# Substitutions in a minibinder against a Spo0A C-terminal domain protein

The starting design was a 68-residue minibinder with two helices lying against a mostly helical patch of its target, a sporulation initiation factor Spo0A C-terminal domain-containing protein from Eubacteriales.

Target sequence: MDPIQECSDLHIVVERTLRRLRISGKLKGFRFLRYALTVTVKDPYRTDLITKVLYPEIAAEFSDKDTRVERAIRTAICACWDSYGRDELNKMAGYTLEKRPTNLEFIDLVAAYIRYILDR

Starting binder: QSLGDLTFDEFMRRMRRIRRRMLAAGESEAAFEKLDQELYRQYMKERYEARQAKKKKKKKKKKKKKKQ

Backbone model:
């Protein structure tokens, strides 16, 4: 894929993936997750810095606070987990998750899935 | 040594190499797709388990540090 096509495909795939996971575009966490997944797919080594770097980065981008970013993302993940979105998340993981993932676990899992399908 | 110890880039590079070798050997795209899906599931599960193990060690370290 060339860089321009990859950017276009990434934004589309991220949004489709979030909708597939039953995360409503009305939730604050939707746009935070869209941003988080986009940057994590581009830089797969960000997972260890997600709480120290990613939340403040999102907070700055959206003129919000890192604590509210964290809570909004958690709320979005709960909406996924408490809906048919859980079944879709299990398909992306390739195994059945025993517990609702943490924010870090969710972002890491879904970003890896997006990278996997984009390499196809 | 384990599949889950690979970075995602290393896993994807290995899968591209496997695909190339399988197709050159005359194996079908369907045969590769089956193996790819199996290894992806295994990789994702092992990676998750490795991260859970790290979290447990980190929590024990923090708890021990606080008590001292």
């Amino acid at each position: 894929m060339d860089p321009i096509q990859e950017c276009s495909d990434l934004h589309i795939v991220v949004e489709r993936t979030l909708r597939r996971l039953r995360i409503s575009g009305k939730l604050k966490g939707f746009r935070f997750l869209r941003y988080a997944l986009t940057v994590t797919v581009k830089d797969p080594y960000r997972t260890d810095l997600i709480t120290k770097v990613l939340y403040p980065e999102i907070a700055a981008e959206f003129s919000d606070k890192d604590t509210r970013v964290e809570r909004a993302i958690r709320t979005a993940i709960c909406a996924c987990w408490d809906s048919y979105g859980r079944d879709e998340l299990n398909k992306m993981a390739g195994y059945t998750l025993e517990k609702r993932p943490t924010n870090l676990e969710f972002i890491d899992l879904v970003a890896a899935y997006i990278r996997y399908i984009l390499d196809r | 040594q384990s599949l889950g110890d690979l970075t995602f880039d290393e896993f994807m590079r290995r899968m591209r190499r496997i695909r190339r070798r399988m197709l050159a050997a005359g194996e079908s795209e369907a045969a590769f797709e089956k193996l790819d899906q199996e290894l992806y599931r295994q990789y994702m599960k092992e990676r998750y388990e490795a991260r859970q193990a790290k979290k447990k060690k980190k929590k024990k370290k923090k708890k021990k540090k606080k008590k001292q």

The binder's first helix set F8, D9, M12 and R16 against target A112, R115, Y116 and D119. Its second helix ran from target Y116 and R120, past L109 and Y95, to the acidic target pair E105 and D108. All structures and outcomes here come from a prediction model, so real binding may differ.

## Step 1: M12D

Binder M12, in the first helix, rested against target Y116 and D119. Computed binding was essentially unchanged by aspartate, and the starting design remained the running best. D12 formed a salt bridge with target R120 but sat near the negative target D119, so attraction and repulsion may have cancelled.

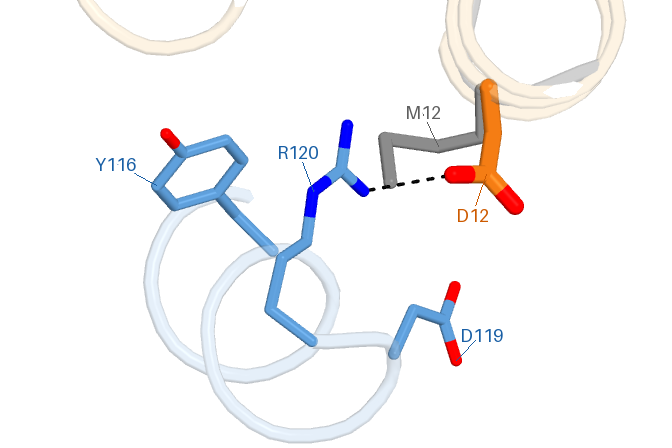
M12D beside target Y116, D119 and R120, with the old side chain in gray, the new one in orange and target residues in blue. These views use one predicted model apiece and draw its polar contacts as dashes; the text follows the consensus of the predictions, so the two can differ.

## Step 2: S28D/K55E

Binder S28 lay in a loop without lasting target contact, while K55, in the second helix, paired with target E105. The result was a predicted loss. Neither new residue engaged the target, and reversing the charge facing target E105 is the likelier cause.

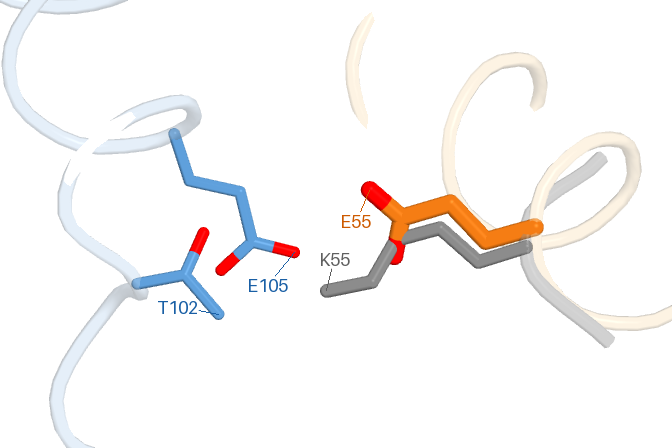
K55E with target T102 and E105.

## Step 3: Y48H

Binder Y48, in the second helix, leaned on the target's loop residue Y95. With histidine, computed binding went up, and this became the running best. H48 kept the packing and added a hydrogen bond to target Y95, suggesting that a compact polar ring suits this spot.

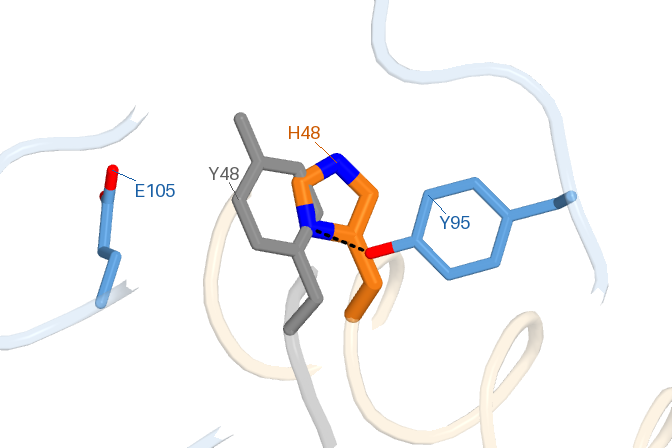
Y48H with target Y95 and E105.

## Step 4: Y40M/H48W

Binder Y40, in the second helix, hydrogen-bonded to the backbone of target M92 and lay against target Y116, while H48 engaged target Y95. A large predicted loss followed. The binder could no longer be placed reliably. Methionine lacks tyrosine's hydroxyl and tryptophan is much bulkier than histidine, so either could have been responsible.

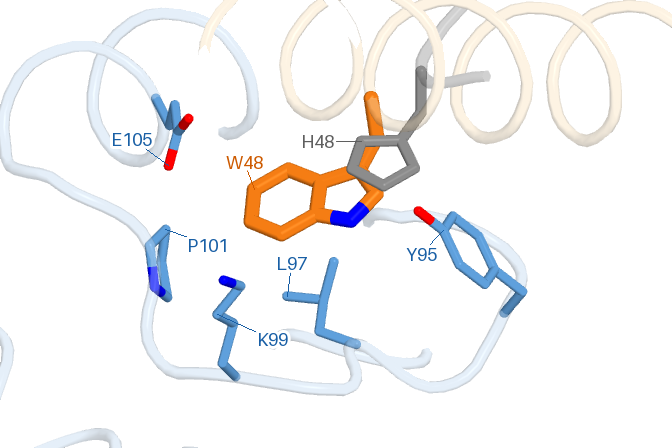
H48W among target Y95, L97, K99, P101 and E105.

## Step 5: F8L/Q37L

Binder F8 touched target A112, R115 and Y116, whereas Q37, in the second helix, only grazed target Y116. This was a better predicted binder, and both substitutions were carried forward. L8 still contacted target A112 and R115, L37 remained peripheral, and binder M44 settled against target L109. Leucine may fit position 8 better or stabilize the helix at 37, but the effects were not separated.

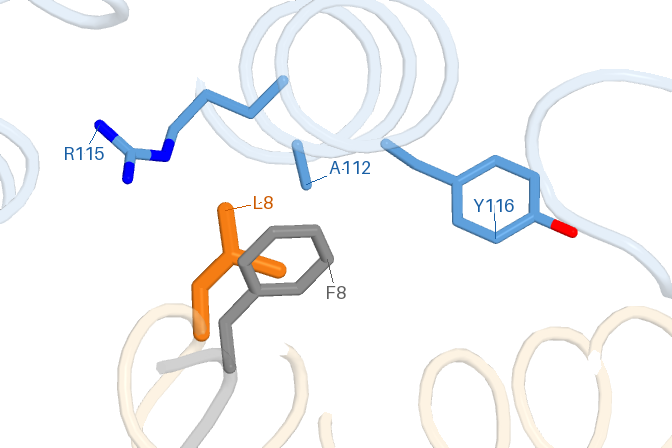
F8L with target A112, R115 and Y116.

## Step 6: L8R/L37M

Binder L8 sat against target A112 and R115, and L37 brushed target Y116. Computed binding fell sharply. No dependable binding arrangement emerged, plausibly because arginine brought a positive charge into a packed site beside target R115.

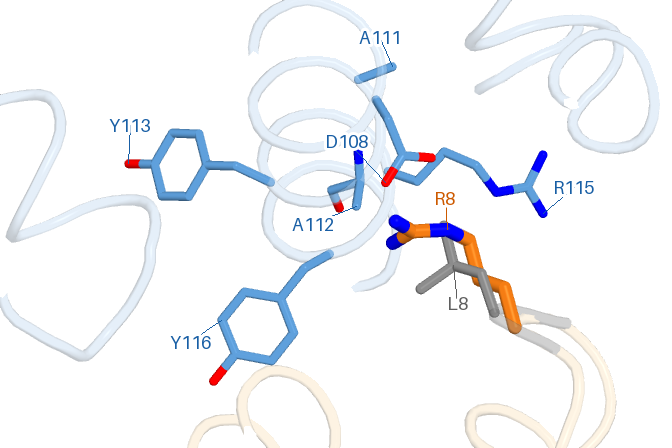
L8R overlaid on the earlier design's pose, near target A112, R115 and Y116.

## Step 7: L8F/Y40L

Binder L8 contacted target A112 and R115, while Y40 bonded to the target M92 backbone and by now touched target Y113 and Y116. The pair made a far poorer predicted binder. Its placement was uncertain. Since earlier designs had accommodated F8, suspicion falls mainly on losing the tyrosine's ring and hydroxyl.

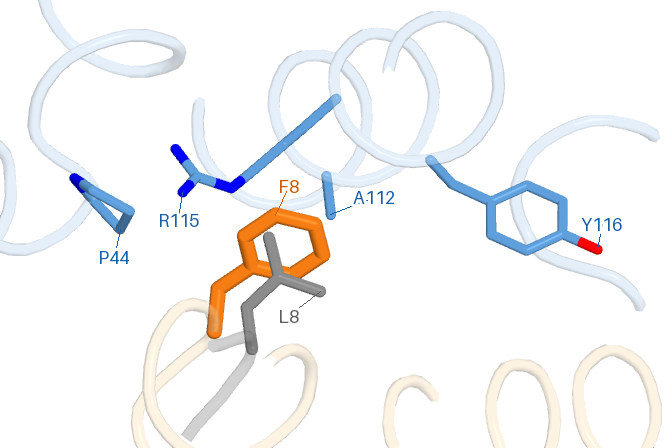
L8F with target P44, A112, R115 and Y116.

## Step 8: I18L

Binder I18, in the first helix, had no persistent contact with the target. Predicted binding stayed about level, so isoleucine was retained. Leucine made no lasting contact either, as might be expected of a conservative swap away from the interface.

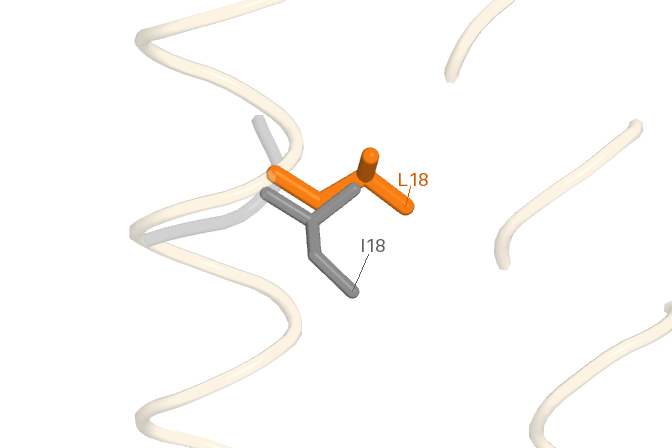
I18L, with no target residue close enough to draw.

## Step 9: L8Y/Y40V

Binder L8 lay on target A112 and R115, and Y40 reached target M92, Y113 and Y116. The predicted loss was large. The model found no convincing position for this binder. Valine cannot reproduce tyrosine's reach or hydrogen bond, though the bigger residue at position 8 may also have hurt.

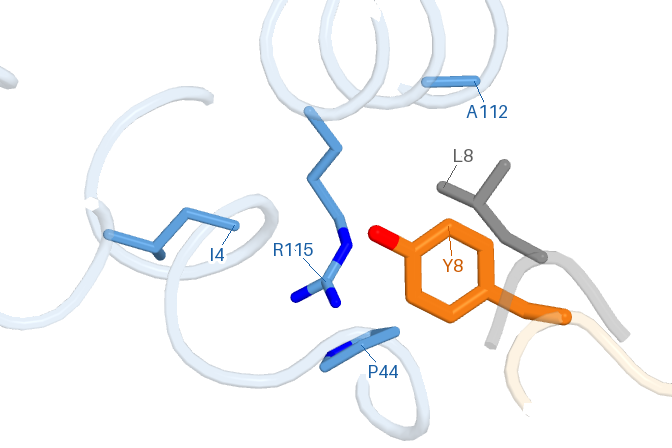
L8Y overlaid on the earlier design's pose, with target I4, P44, A112 and R115.

## Step 10: D36F/K55R

Binder D36, in the second helix, touched and hydrogen-bonded to target Y116 and paired with target R120, while K55 paired with target E105. Computed binding went down steeply. The complex had no well-defined arrangement. K55R preserves charge, so removing the polar interactions at 36 seems the likelier explanation.

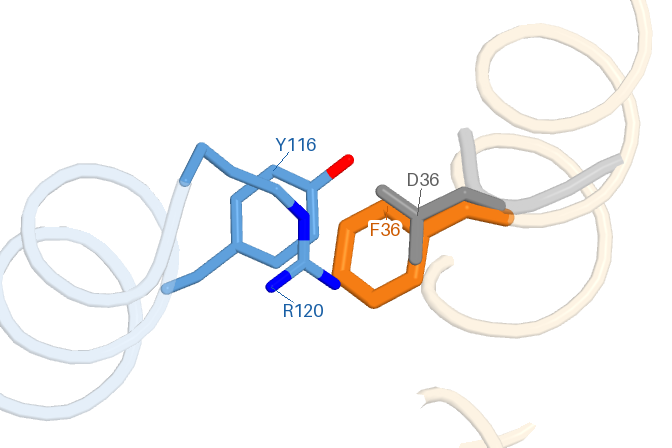
D36F overlaid on the earlier design's pose, with target Y116 and R120.

## Step 11: D9Y/M12D

Binder D9 formed a salt bridge with target R115, and M12 lay against target R115, Y116 and D119. This variant was a poorer predicted binder. Y9 bonded to the backbone of target K42 and touched target P44, Y45 and R115. D12 paired with target R115 and R120 but pressed against the like-charged target D119. Meanwhile, binder D36 lost its hold on target Y116, which may have outweighed the new contacts.

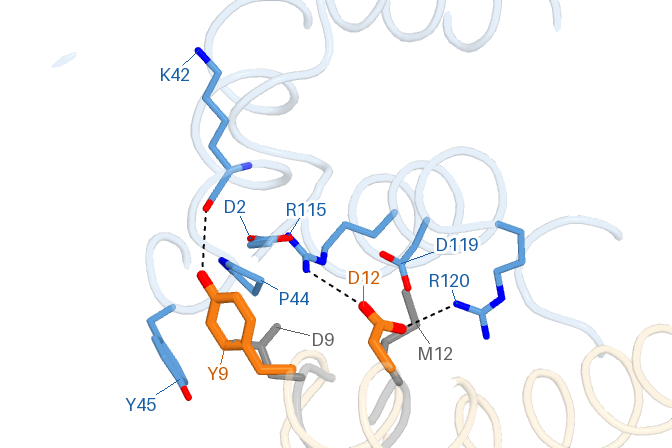
D9Y/M12D with target K42, P44, Y45, R115, D119 and R120.

## Step 12: L8Y/R16Q

Binder L8 touched target A112 and R115, while R16, further along the first helix, paired with target D119. Together the substitutions brought a large predicted loss. Y8 kept target R115 and bonded to the target Y116 backbone but left A112, and Q16 made no lasting contact. Both the missing salt bridge and the altered packing could have contributed.

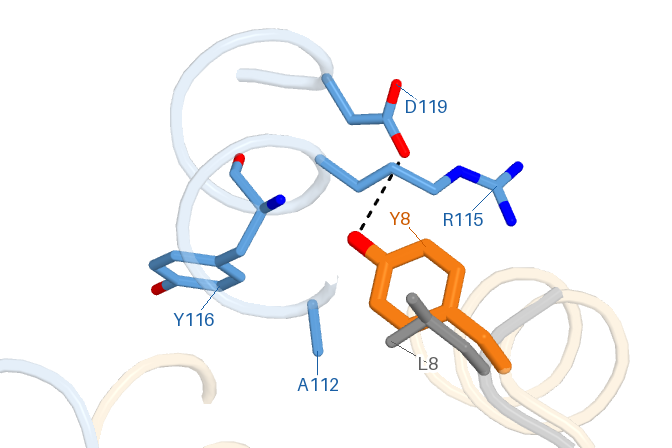
L8Y with target A112, R115, Y116 and D119.

## Step 13: L8A/K55L

Binder L8 covered target A112 and R115, and K55 formed a salt bridge with target E105. Computed binding went down. A8 touched target P44 and R115 but not A112, and L55 was disengaged, so the cost could have come from either end of the interface.

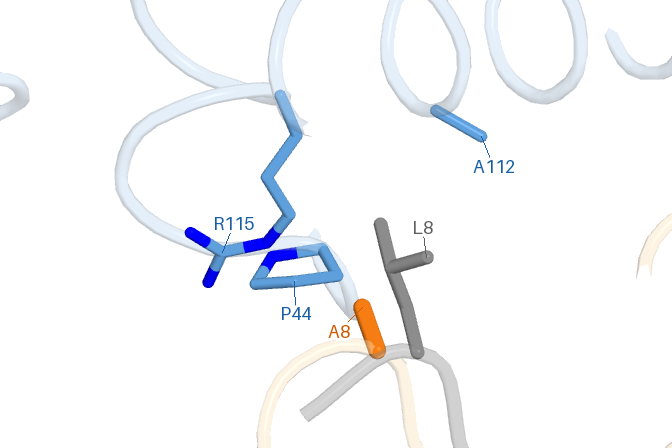
L8A with target P44, A112 and R115.

## Step 14: R16I/D36E

Binder R16 paired with target D119, and D36 engaged target Y116 and R120. The outcome was a much poorer predicted binder. I16 offered no steady contact, while E36 kept the packing and salt bridge but lost the hydrogen bond to target Y116. Alongside step 12, this suggests that binder R16 matters, although it was never changed alone.

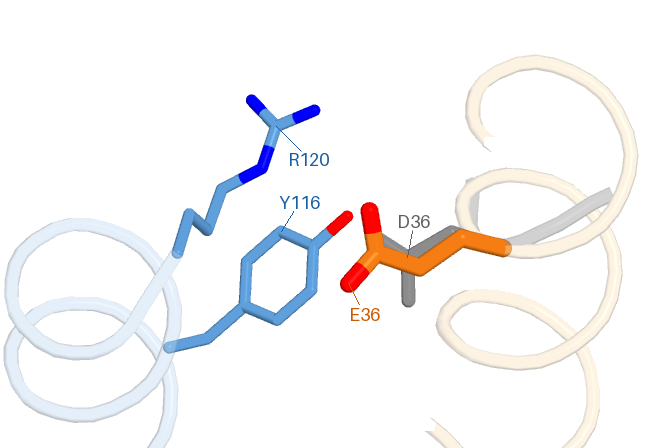
D36E with target Y116 and R120.

## Step 15: L8A/R47A

Binder L8 met target A112 and R115, and R47, in the second helix, paired with target D108. Predicted binding dropped heavily. A8 only skimmed target R115, and A47 lost touch with the target. The drop exceeded that in step 13, pointing to a role for the salt bridge from binder R47.

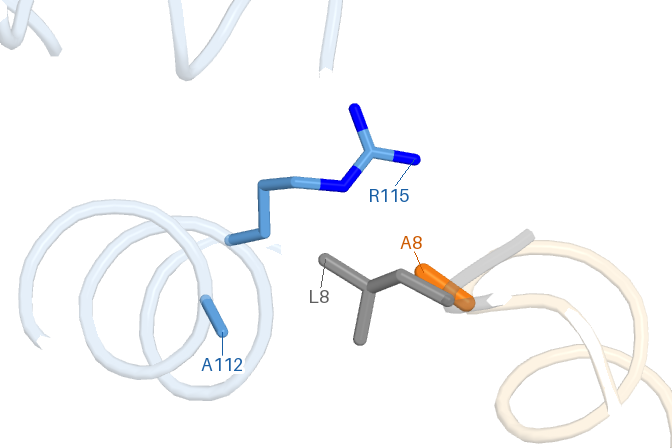
L8A with target A112 and R115.

## Step 16: L8A

Here binder L8, which rested on target A112 and R115, was changed alone. That produced a predicted loss. A8 touched target P44 and R115, and binder M44 picked up target A93, but alanine was probably too short to cover target A112. L8A could therefore account for step 13 without K55L, whereas R47A likely added to the damage in step 15.

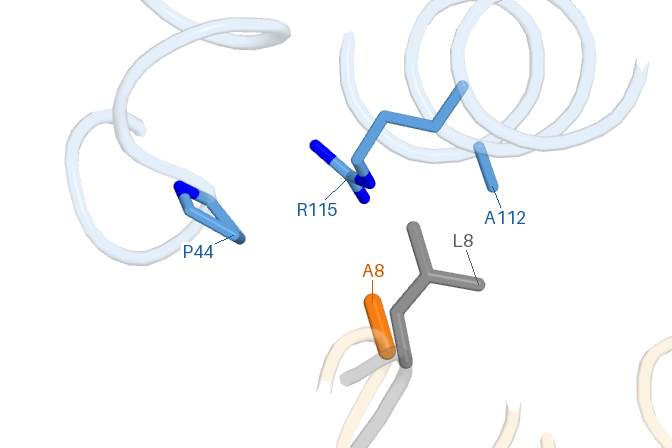
L8A beside target P44, A112 and R115.

## Step 17: H48F/R51A

In the running best, binder H48 lay against target Y95 without its earlier hydrogen bond, and R51, a helical turn away, paired with target D108. Computed binding declined. F48 touched target Y95, L97 and E105, while A51 made no steady contact. Broader packing apparently did not make up for the salt bridge, or phenylalanine itself suited the site less well.

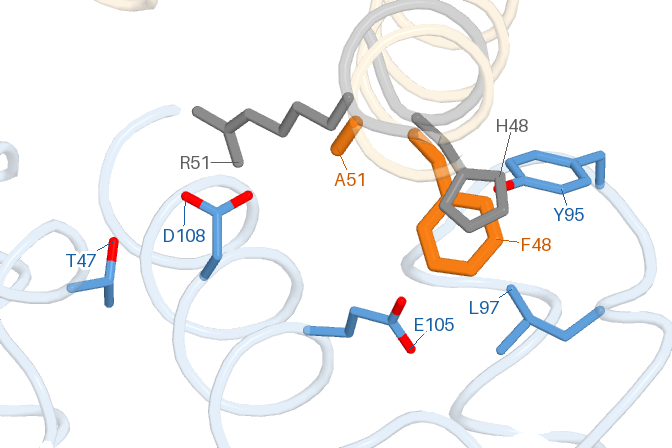
H48F/R51A with target Y95, L97, E105 and D108.

## Step 18: D9N

Binder D9 was paired with target R115. Asparagine made no appreciable difference to predicted binding and was not kept. N9 hydrogen-bonded to the same arginine, suggesting that a neutral polar partner is enough there.

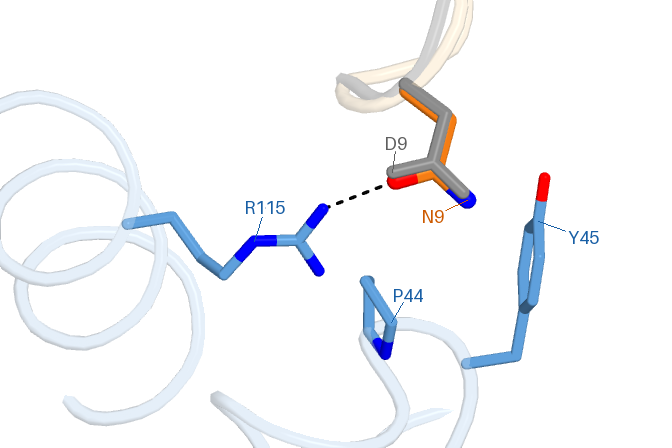
D9N with target P44, Y45 and R115.

## Step 19: D36R/K65A

Binder D36 held target Y116 and R120, while K65, near the end of the second helix, had no lasting target contact. This pair gave a predicted gain and became the running best. R36 still lay against target Y116 and hydrogen-bonded to the backbones of target Y116 and D119. Those bonds may have outweighed its closeness to the positive target R120. K65A could also have helped by easing repulsion in the lysine-rich tail.

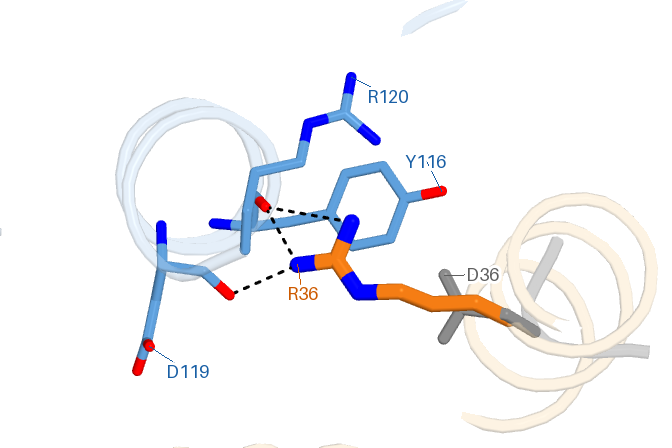
D36R with target Y116, D119 and R120.

## The final design and what the target wants

The best design came from step 19 and carried F8L/D36R/Q37L/Y48H/K65A. It was a far better predicted binder than the start, with a confidently modelled interface in which binder E33 paired with target R120.

Final binder: QSLGDLTLDEFMRRMRRIRRRMLAAGESEAAFEKLRLELYRQYMKERHEARQAKKKKKKKKKKKAKKQ

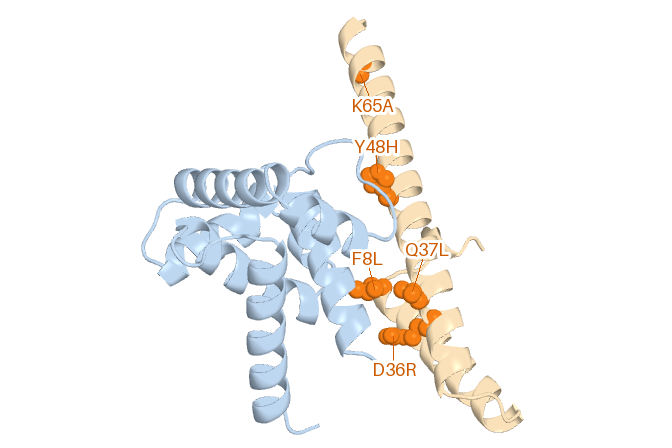
The final complex, with the target in pale blue, the binder in pale orange and side chains that differ from the start as orange spheres.

The predictions favored a packed center over target L109, A112, Y113 and Y116, supplied by binder L8, M12, Y40 and M44. Position 8 did best with a medium-sized hydrophobic side chain. Every variant lacking binder Y40 lost its reliable placement, though each carried a second substitution. At binder 48, histidine was preferred to tyrosine against target Y95.

Around that center, the predictions favored arginines at binder 16, 47 and 51, facing target D119 and D108, with weaker evidence for K55 opposite target E105. Binder 36 appeared to need a side chain that hydrogen-bonds around target Y116, with arginine in the best design. Binder 9, 12 and 18 each tolerated a single substitution.

The predictions argue against alanine at binder 8. Less directly, because the evidence came from paired substitutions, they also argue against arginine or tyrosine there, an aliphatic residue at 40, phenylalanine at 36, an acid at 55, and removing the arginines that meet the target's acidic residues.